# Substitutions in a minibinder against a bacterial carboxypeptidase-like regulatory domain

Target, from a bacterial carboxypeptidase-like regulatory domain-containing protein: VSGSVKNSKSNESVAAVSVTVKSGTAGAYTDEHGNFKFTTTQKAPFTLVVSSVGFKTKEVTFTGSELNVDLDISYALGDEIVVAASRVPERI

Starting binder, 90 residues: SIKRTVLIQLVKQTIKQLNEIKRKRNKLKALEEYKESAVDFVEKHGSYFQKLLNIHEELVRRARKSKDKEKVINQYIEKLRRYLEEVKAQ

The site combines strand residues of the target (Ala16, Ser18, Thr20, Tyr29) with loops carrying Glu12, Ala15, Ser52 to Phe55, and Tyr75 to Asp79. The binder meets it with two helices and their connecting loop.

All structures and binding outcomes here are computed, not measured. Substitutions are always in the binder, and each mutant is made from and compared with the reference, the best design so far.

## Mutant 1

Problem: What do Lys16Glu in helix 1 and Ser37Gln in helix 2 do together?

Solution: The modelled interface deteriorates sharply, and the binder has no reliable placement. In the reference, Lys16 forms a salt bridge with target Glu12, while Ser37 touches target Val53 and hydrogen-bonds to the Gly54 backbone. Glutamate may repel Glu12 and glutamine may crowd the loop, but their effects cannot be separated.

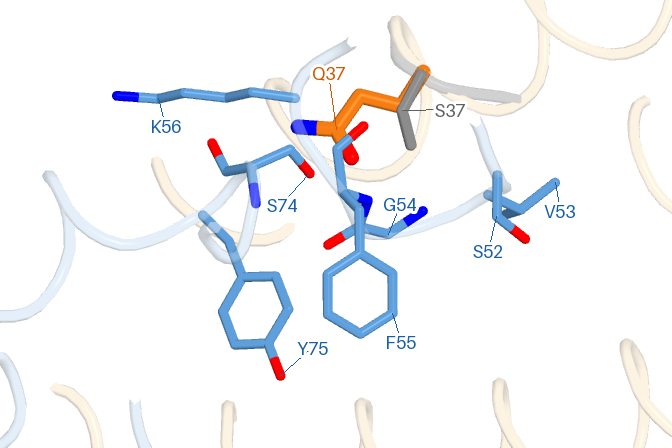
Ser37Gln overlaid on the reference pose near target Val53 and Gly54, with the old side chain gray, the new one orange and target residues blue. Only one of the repeated predictions is pictured each time, with dashes for its possible hydrogen bonds; the text follows the consensus of the predictions, so the two can differ.

## Mutant 2

Problem: How does the binder fare with Lys24Leu in the loop and Ala30Met in helix 2?

Solution: A large loss is predicted, with no dependable pose. Lys24 normally lies against target Tyr75 and Gly78 and pairs with Asp79, whereas Ala30 only grazes Tyr75 and Gly78. Leucine cannot form that salt bridge, and methionine may need more room than is available.

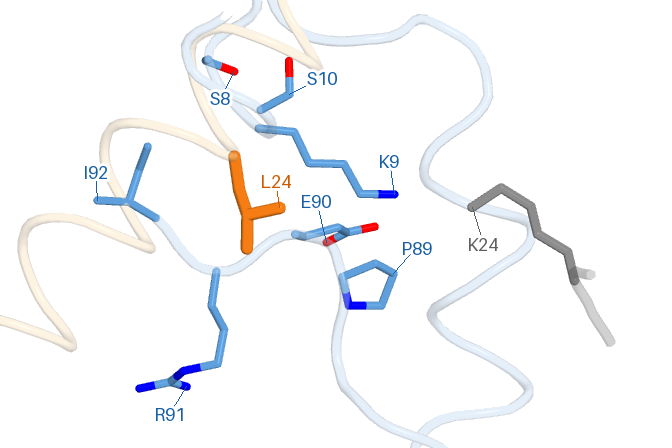
Lys24Leu overlaid on the reference pose, with target Ser8, Lys9 and Ser10.

## Mutant 3

Problem: What follows from Gln9Asn in helix 1 with Lys44Ala in helix 2?

Solution: Predicted binding is essentially unchanged, and the reference stays. Asn9 rests on target Ala15 as glutamine does. Ala44 gives up the hydrogen bond to target Thr20, while binder Ala38 gains contact with target Val53. The Thr20 bond seems dispensable in this combination.

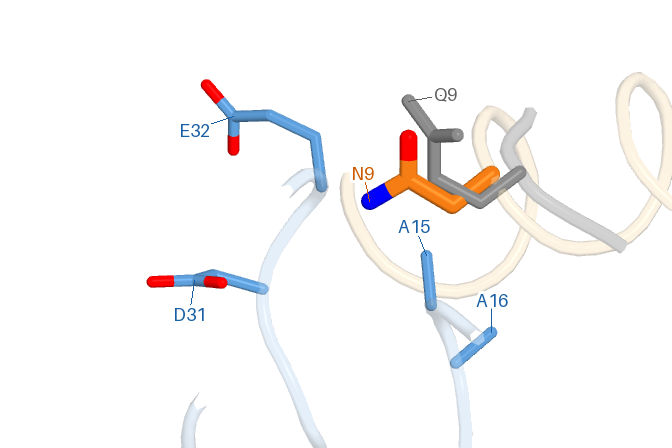
Gln9Asn beside target Ala15 and Ala16.

## Mutant 4

Problem: What is the effect of Gln13Met in helix 1?

Solution: It is expected to reduce affinity greatly, and no trustworthy pose emerges. Gln13 only brushes target Phe55, so its contacts do not explain the result. Possibly this position needs a polar tip that can donate hydrogen bonds.

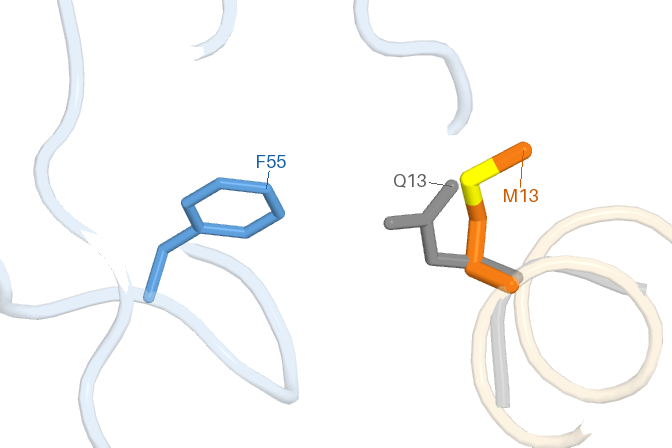
Gln13Met overlaid on the reference pose, with target Phe55.

## Mutant 5

Problem: How do Gln9Ser and Leu10Phe affect the helix 1 interface?

Solution: The modelled interface deteriorates markedly. Ser9 hardly reaches target Ala15, while Phe10 keeps leucine's contacts with target Ala16 and Val53. Despite gains elsewhere, binder Ile2 leaves target Tyr29, Val6 leaves Ala16, and Lys44 loses its bond to Thr20. The larger ring may lift the start of the helix, though serine could also contribute.

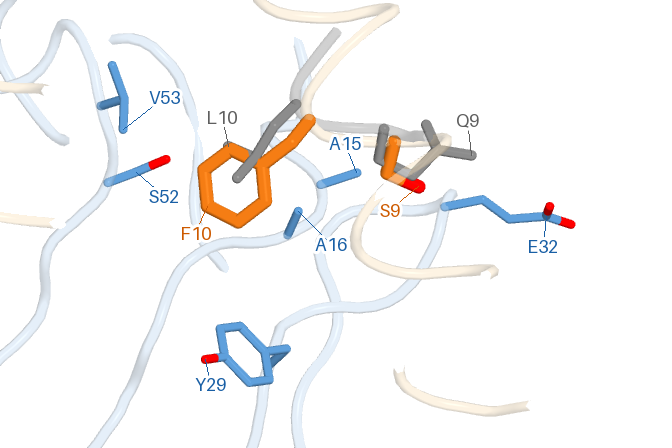
Leu10Phe and Gln9Ser with target Ala15, Ala16 and Val53.

## Mutant 6

Problem: What happens with Ala38Lys in helix 2?

Solution: The predicted loss is large, and the binder's placement becomes uncertain. Ala38 sits at the edge of contact with target Val53. A long, charged side chain probably fits poorly beside that nonpolar residue.

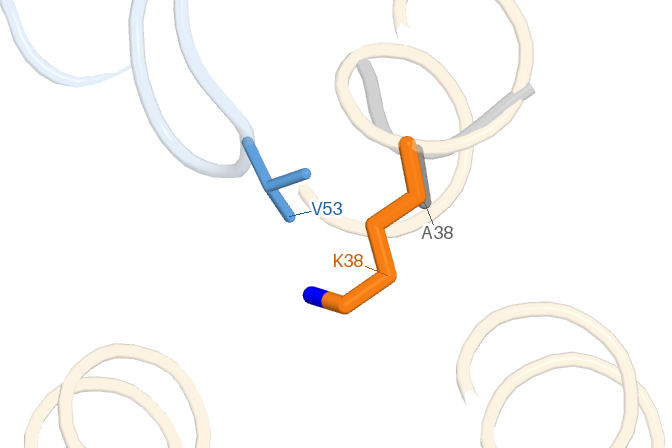
Ala38Lys overlaid on the reference pose, with target Val53.

## Mutant 7

Problem: What results from Asn26Leu in the loop plus Ala30Leu in helix 2?

Solution: This pair is expected to reduce affinity severely and yields no convincing pose. In the reference, Asn26 lies against target Gly78, with Ala30 just within reach of Tyr75 and Gly78. As in mutant 2, position 30 grows, so crowding is plausible, but losing the polar asparagine could matter as much.

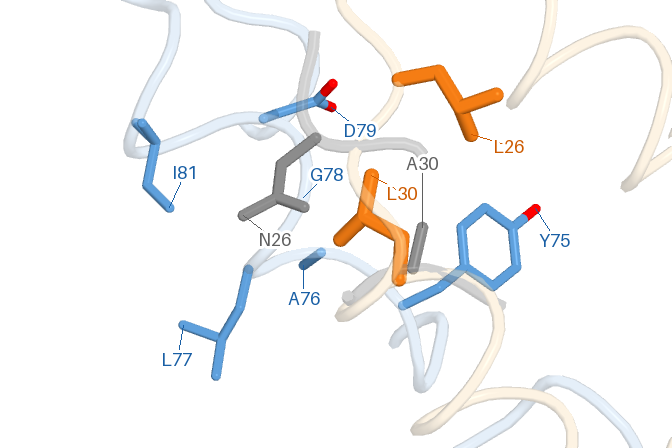
Asn26Leu and Ala30Leu overlaid on the reference pose, along target Tyr75 to Asp79.

## Mutant 8

Problem: How does Gln17Arg in helix 1 change predicted binding?

Solution: The modelled interface deteriorates. Gln17 both touches and hydrogen-bonds to target Tyr75, and arginine retains only the packing. It may bring a poorly accommodated charge to the ring while offering nothing in place of the bond.

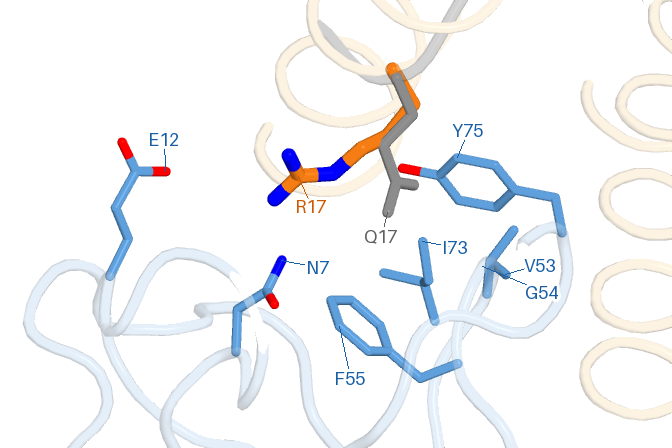
Gln17Arg with target Phe55 and Tyr75.

## Mutant 9

Problem: What do Gln9Val and Lys16Arg, both in helix 1, produce?

Solution: The result is a predicted loss. Val9 adds target Ala16 to the Ala15 contact, but Arg16 fails to maintain the salt bridge with target Glu12. Binder Glu33 also slips off target Tyr75, and new backbone bonds elsewhere do not compensate. Retaining a charge need not retain its pairing, although neither substitution is isolated here.

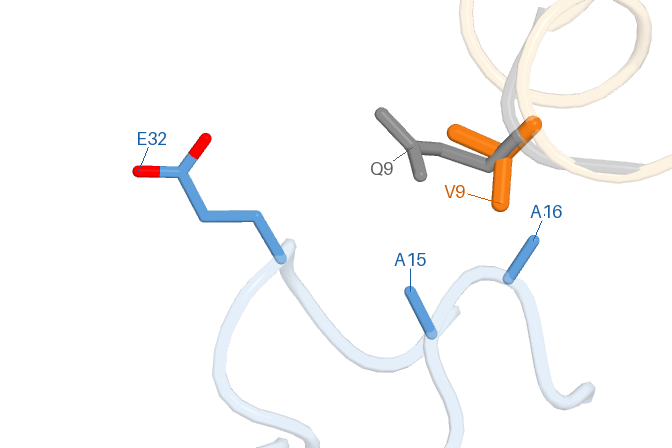
Gln9Val beside target Ala15 and Ala16.

## Mutant 10

Problem: What does Val6Ala do in helix 1?

Solution: It is expected to reduce affinity. Valine spans target Ala16 and Tyr29, whereas alanine reaches only Tyr29. The missing methyl groups probably leave this nonpolar patch incompletely covered.

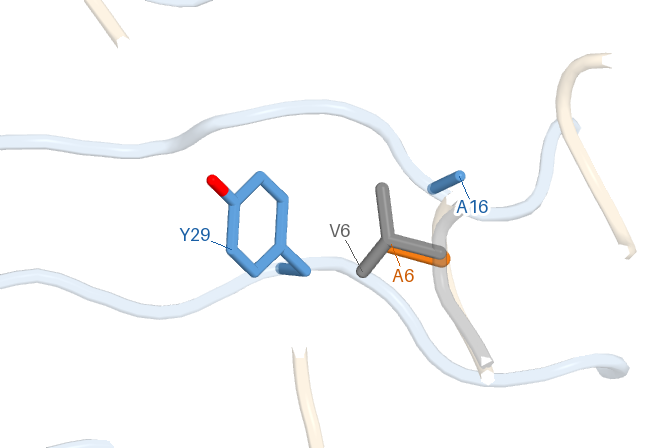
Val6Ala with target Ala16 and Tyr29.

## Mutant 11

Problem: How does the interface respond to Glu33Trp in helix 2?

Solution: In the model, it deteriorates. Glu33 lies against target Tyr75 and Leu77 and hydrogen-bonds to the Leu77 backbone. Tryptophan keeps only the Leu77 packing, suggesting that its larger surface is a poor trade for a polar link to this loop.

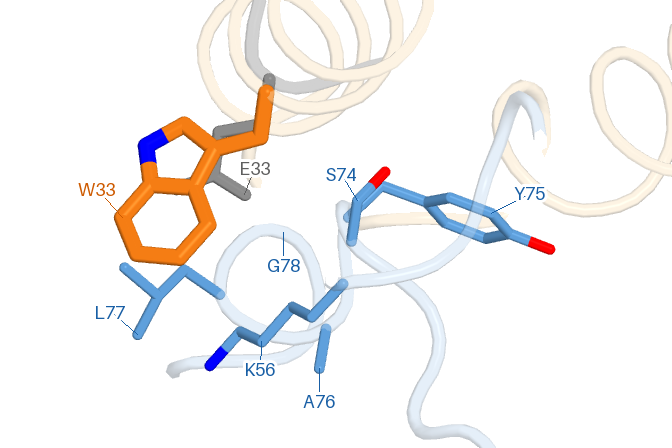
Glu33Trp beside target Tyr75, Ala76 and Leu77.

## Mutant 12

Problem: What comes of combining Phe41Val and Lys44His in helix 2?

Solution: A large predicted loss follows. Val41 still meets target Ser52 and Val53, but with a smaller side chain. His44 loses the bond to target Thr20, and binder Ile2 leaves target Tyr29, despite gains elsewhere. Mutant 3 tolerates losing the Thr20 bond, so suspicion falls on the missing phenyl ring, without clearing histidine.

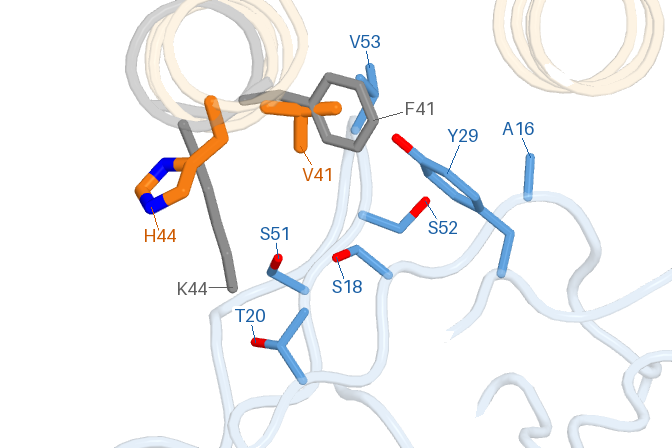
Phe41Val and Lys44His with target Thr20, Ser52 and Val53.

## Mutant 13

Problem: What is the outcome of Ser37Tyr in helix 2?

Solution: The modelled interface deteriorates drastically, leaving no credible pose. Serine's hydroxyl sits close enough to bond with the target's Gly54 backbone. Tyrosine carries its hydroxyl much farther out, on a ring that probably cannot fit against Val53 and Gly54.

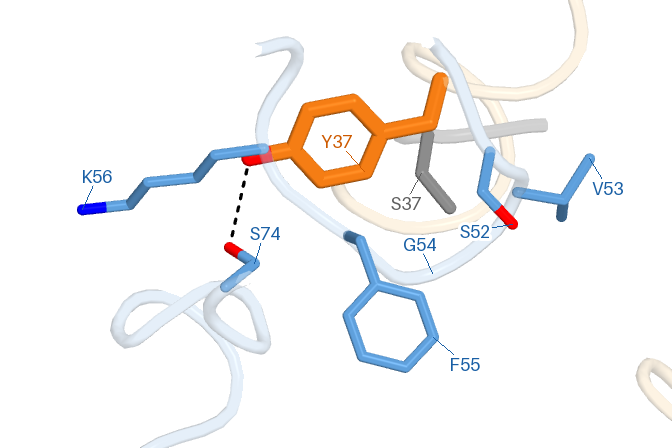
Ser37Tyr overlaid on the reference pose, with target Val53 and Gly54.

## Mutant 14

Problem: What is the outcome of Ser37Thr in helix 2?

Solution: The modelled interface improves, and this mutant becomes the reference. Threonine preserves the contact with target Val53 and the bond to the Gly54 backbone. Binder Ala38 now packs against target Val53 and Lys44 against Thr20, although Glu33 loses Tyr75. One extra methyl group probably tightens the fit while keeping the hydroxyl in place, which glutamine and tyrosine cannot do.

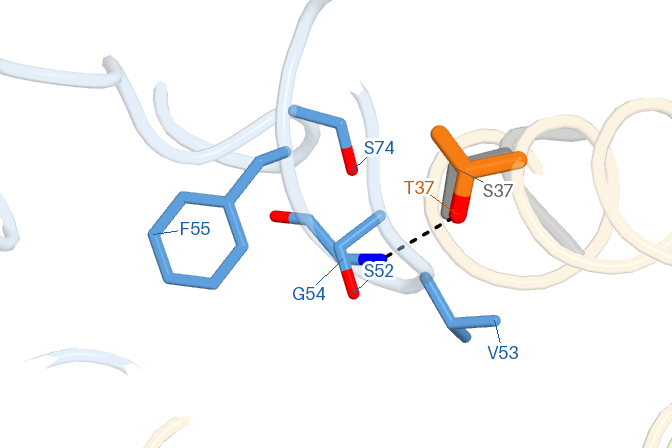
Ser37Thr beside target Val53 and Gly54.

## Mutant 15

Problem: With Thr37 in place, what does Lys24Arg do in the loop?

Solution: It brings a predicted loss. Arginine stays on target Tyr75 and near the like-charged Lys9, but loses Gly78 and the salt bridge to Asp79. Binder Asn26 also loses its backbone bond with target Gly78, even as Ala30 and Glu33 gain contact with Tyr75. The broader side chain may unsettle the fit between the two loops.

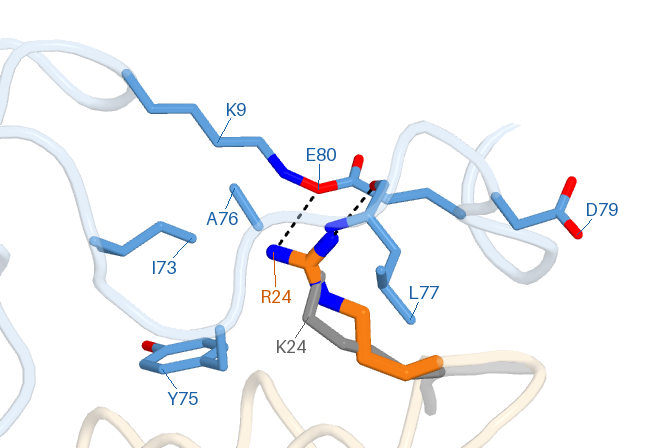
Lys24Arg with target Lys9, Tyr75 and Asp79.

## Mutant 16

Problem: How do the loop substitutions Lys24Ile and Asn26Gln fare?

Solution: They are expected to reduce affinity substantially, and no pose can be trusted. The reference pairs Lys24 with target Asp79 and joins the backbone of Asn26 to target Gly78. Isoleucine removes the charge and glutamine lengthens the amide side chain, so either could disturb the arrangement.

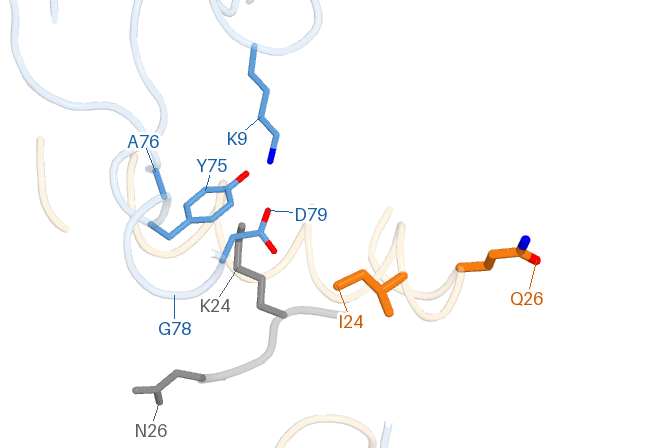
Lys24Ile and Asn26Gln overlaid on the reference pose, with target Tyr75, Gly78 and Asp79.

## Mutant 17

Problem: What do Gln13Arg and Gln17Phe do together in helix 1?

Solution: They give a predicted gain, and both join Thr37 in the reference. Where Gln13 only skims target Phe55, arginine packs against it and hydrogen-bonds to target Ser52 and the backbones of Ala15 and Val53. Methionine has no such donors. Phe17 gives up the bond to target Tyr75 but sets an uncharged aromatic ring against it, plausibly a better match than arginine.

Nearby, binder Glu20 gains target Leu77, Arg23 forms a backbone bond with Ile81, and Lys24 moves from Tyr75 and Gly78 to Glu80, away from Lys9. Neither substitution can take sole credit.

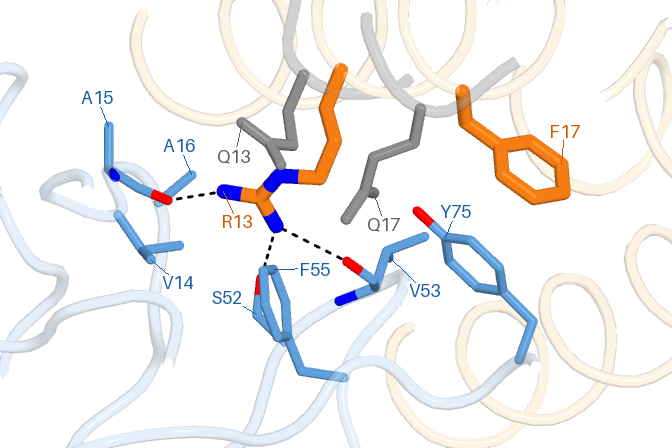
Gln13Arg and Gln17Phe with target Ala15, Ser52, Val53, Phe55 and Tyr75.

## Mutant 18

Problem: What effect does Arg25Ser have in the loop?

Solution: The modelled interface holds about level, so the reference keeps Arg25. Serine preserves the backbone-to-backbone bond with target Asp79, adds a side-chain bond to that backbone and touches target Ile81. Binder Lys24 trades target Glu80 for Gly78. Position 25 seems to contribute mainly through its backbone.

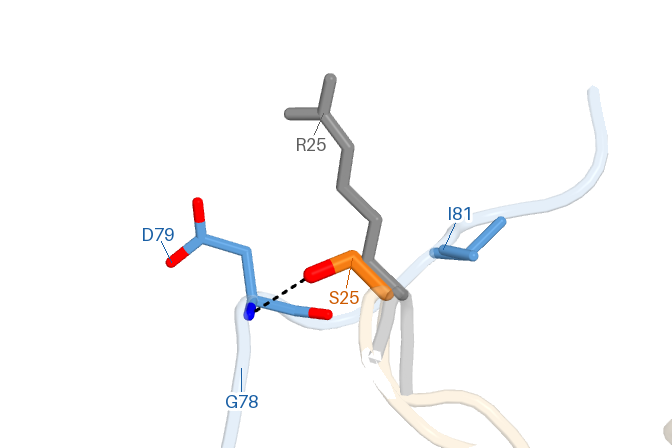
Arg25Ser with target Gly78, Asp79 and Ile81.

## Mutant 19

Problem: What follows from Phe17Leu and Glu20Asp in helix 1?

Solution: The predicted loss is large. Leu17 still touches target Tyr75 and Asp20 still bonds to it, but the shorter acid misses Leu77. Binder Arg23, Arg25 and Asn26 lose their bonds to the backbones of target Ile81, Asp79 and Ala76, respectively. One or both smaller side chains may fail to hold the target loop in position.

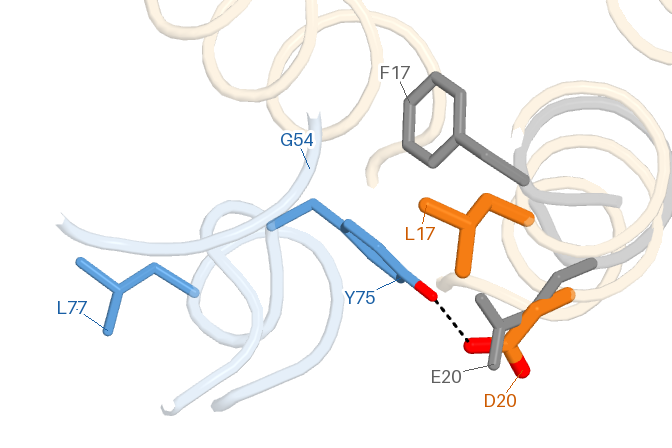
Glu20Asp and Phe17Leu with target Gly54, Tyr75 and Leu77.

## What this target wants from a binder

The best design is mutant 17, which carries Gln13Arg, Gln17Phe and Ser37Thr. Its modelled interface is confidently placed and much improved over the start.

Final sequence: SIKRTVLIQLVKRTIKFLNEIKRKRNKLKALEEYKETAVDFVEKHGSYFQKLLNIHEELVRRARKSKDKEKVINQYIEKLRRYLEEVKAQ

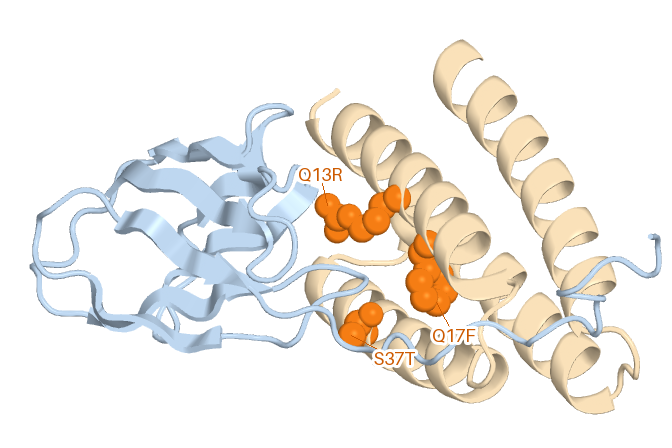
The final complex, with the target pale blue, the binder pale orange and side chains that differ from the start shown as orange spheres.

Around target Ala16, Tyr29 and Val53, the predictions favor closely fitted nonpolar side chains: binder Val6, Leu10, Phe41 and a small Ala38. Position 37 needs a compact hydroxyl side chain for the Gly54 backbone, preferably threonine. Binder Ile2 on target Tyr29 and His45 bonding to Ser18 and Tyr29 complete this region, though neither is varied.

The predictions also favor Arg13 and Phe17 as a pair, supplying hydrogen bonds around target Ser52 and an aromatic partner for Tyr75. Binder Lys16 pairs with target Glu12, while Glu20, Lys24, Asn26 and Glu33 engage the loop from Tyr75 onward. Binder Ile21 and Tyr34, also unvaried, pack against Tyr75. Serine at 25 is tolerated, as is Asn9 with Ala44.

The predictions argue against bulk at 37, lysine at 38, alanine at 6, methionine at 13, arginine at 17 or 24, and tryptophan at 33. Enlarging 10 or 30, shrinking 20 or 41, and replacing 16 or 26 also look unfavorable, though that evidence comes only from paired substitutions.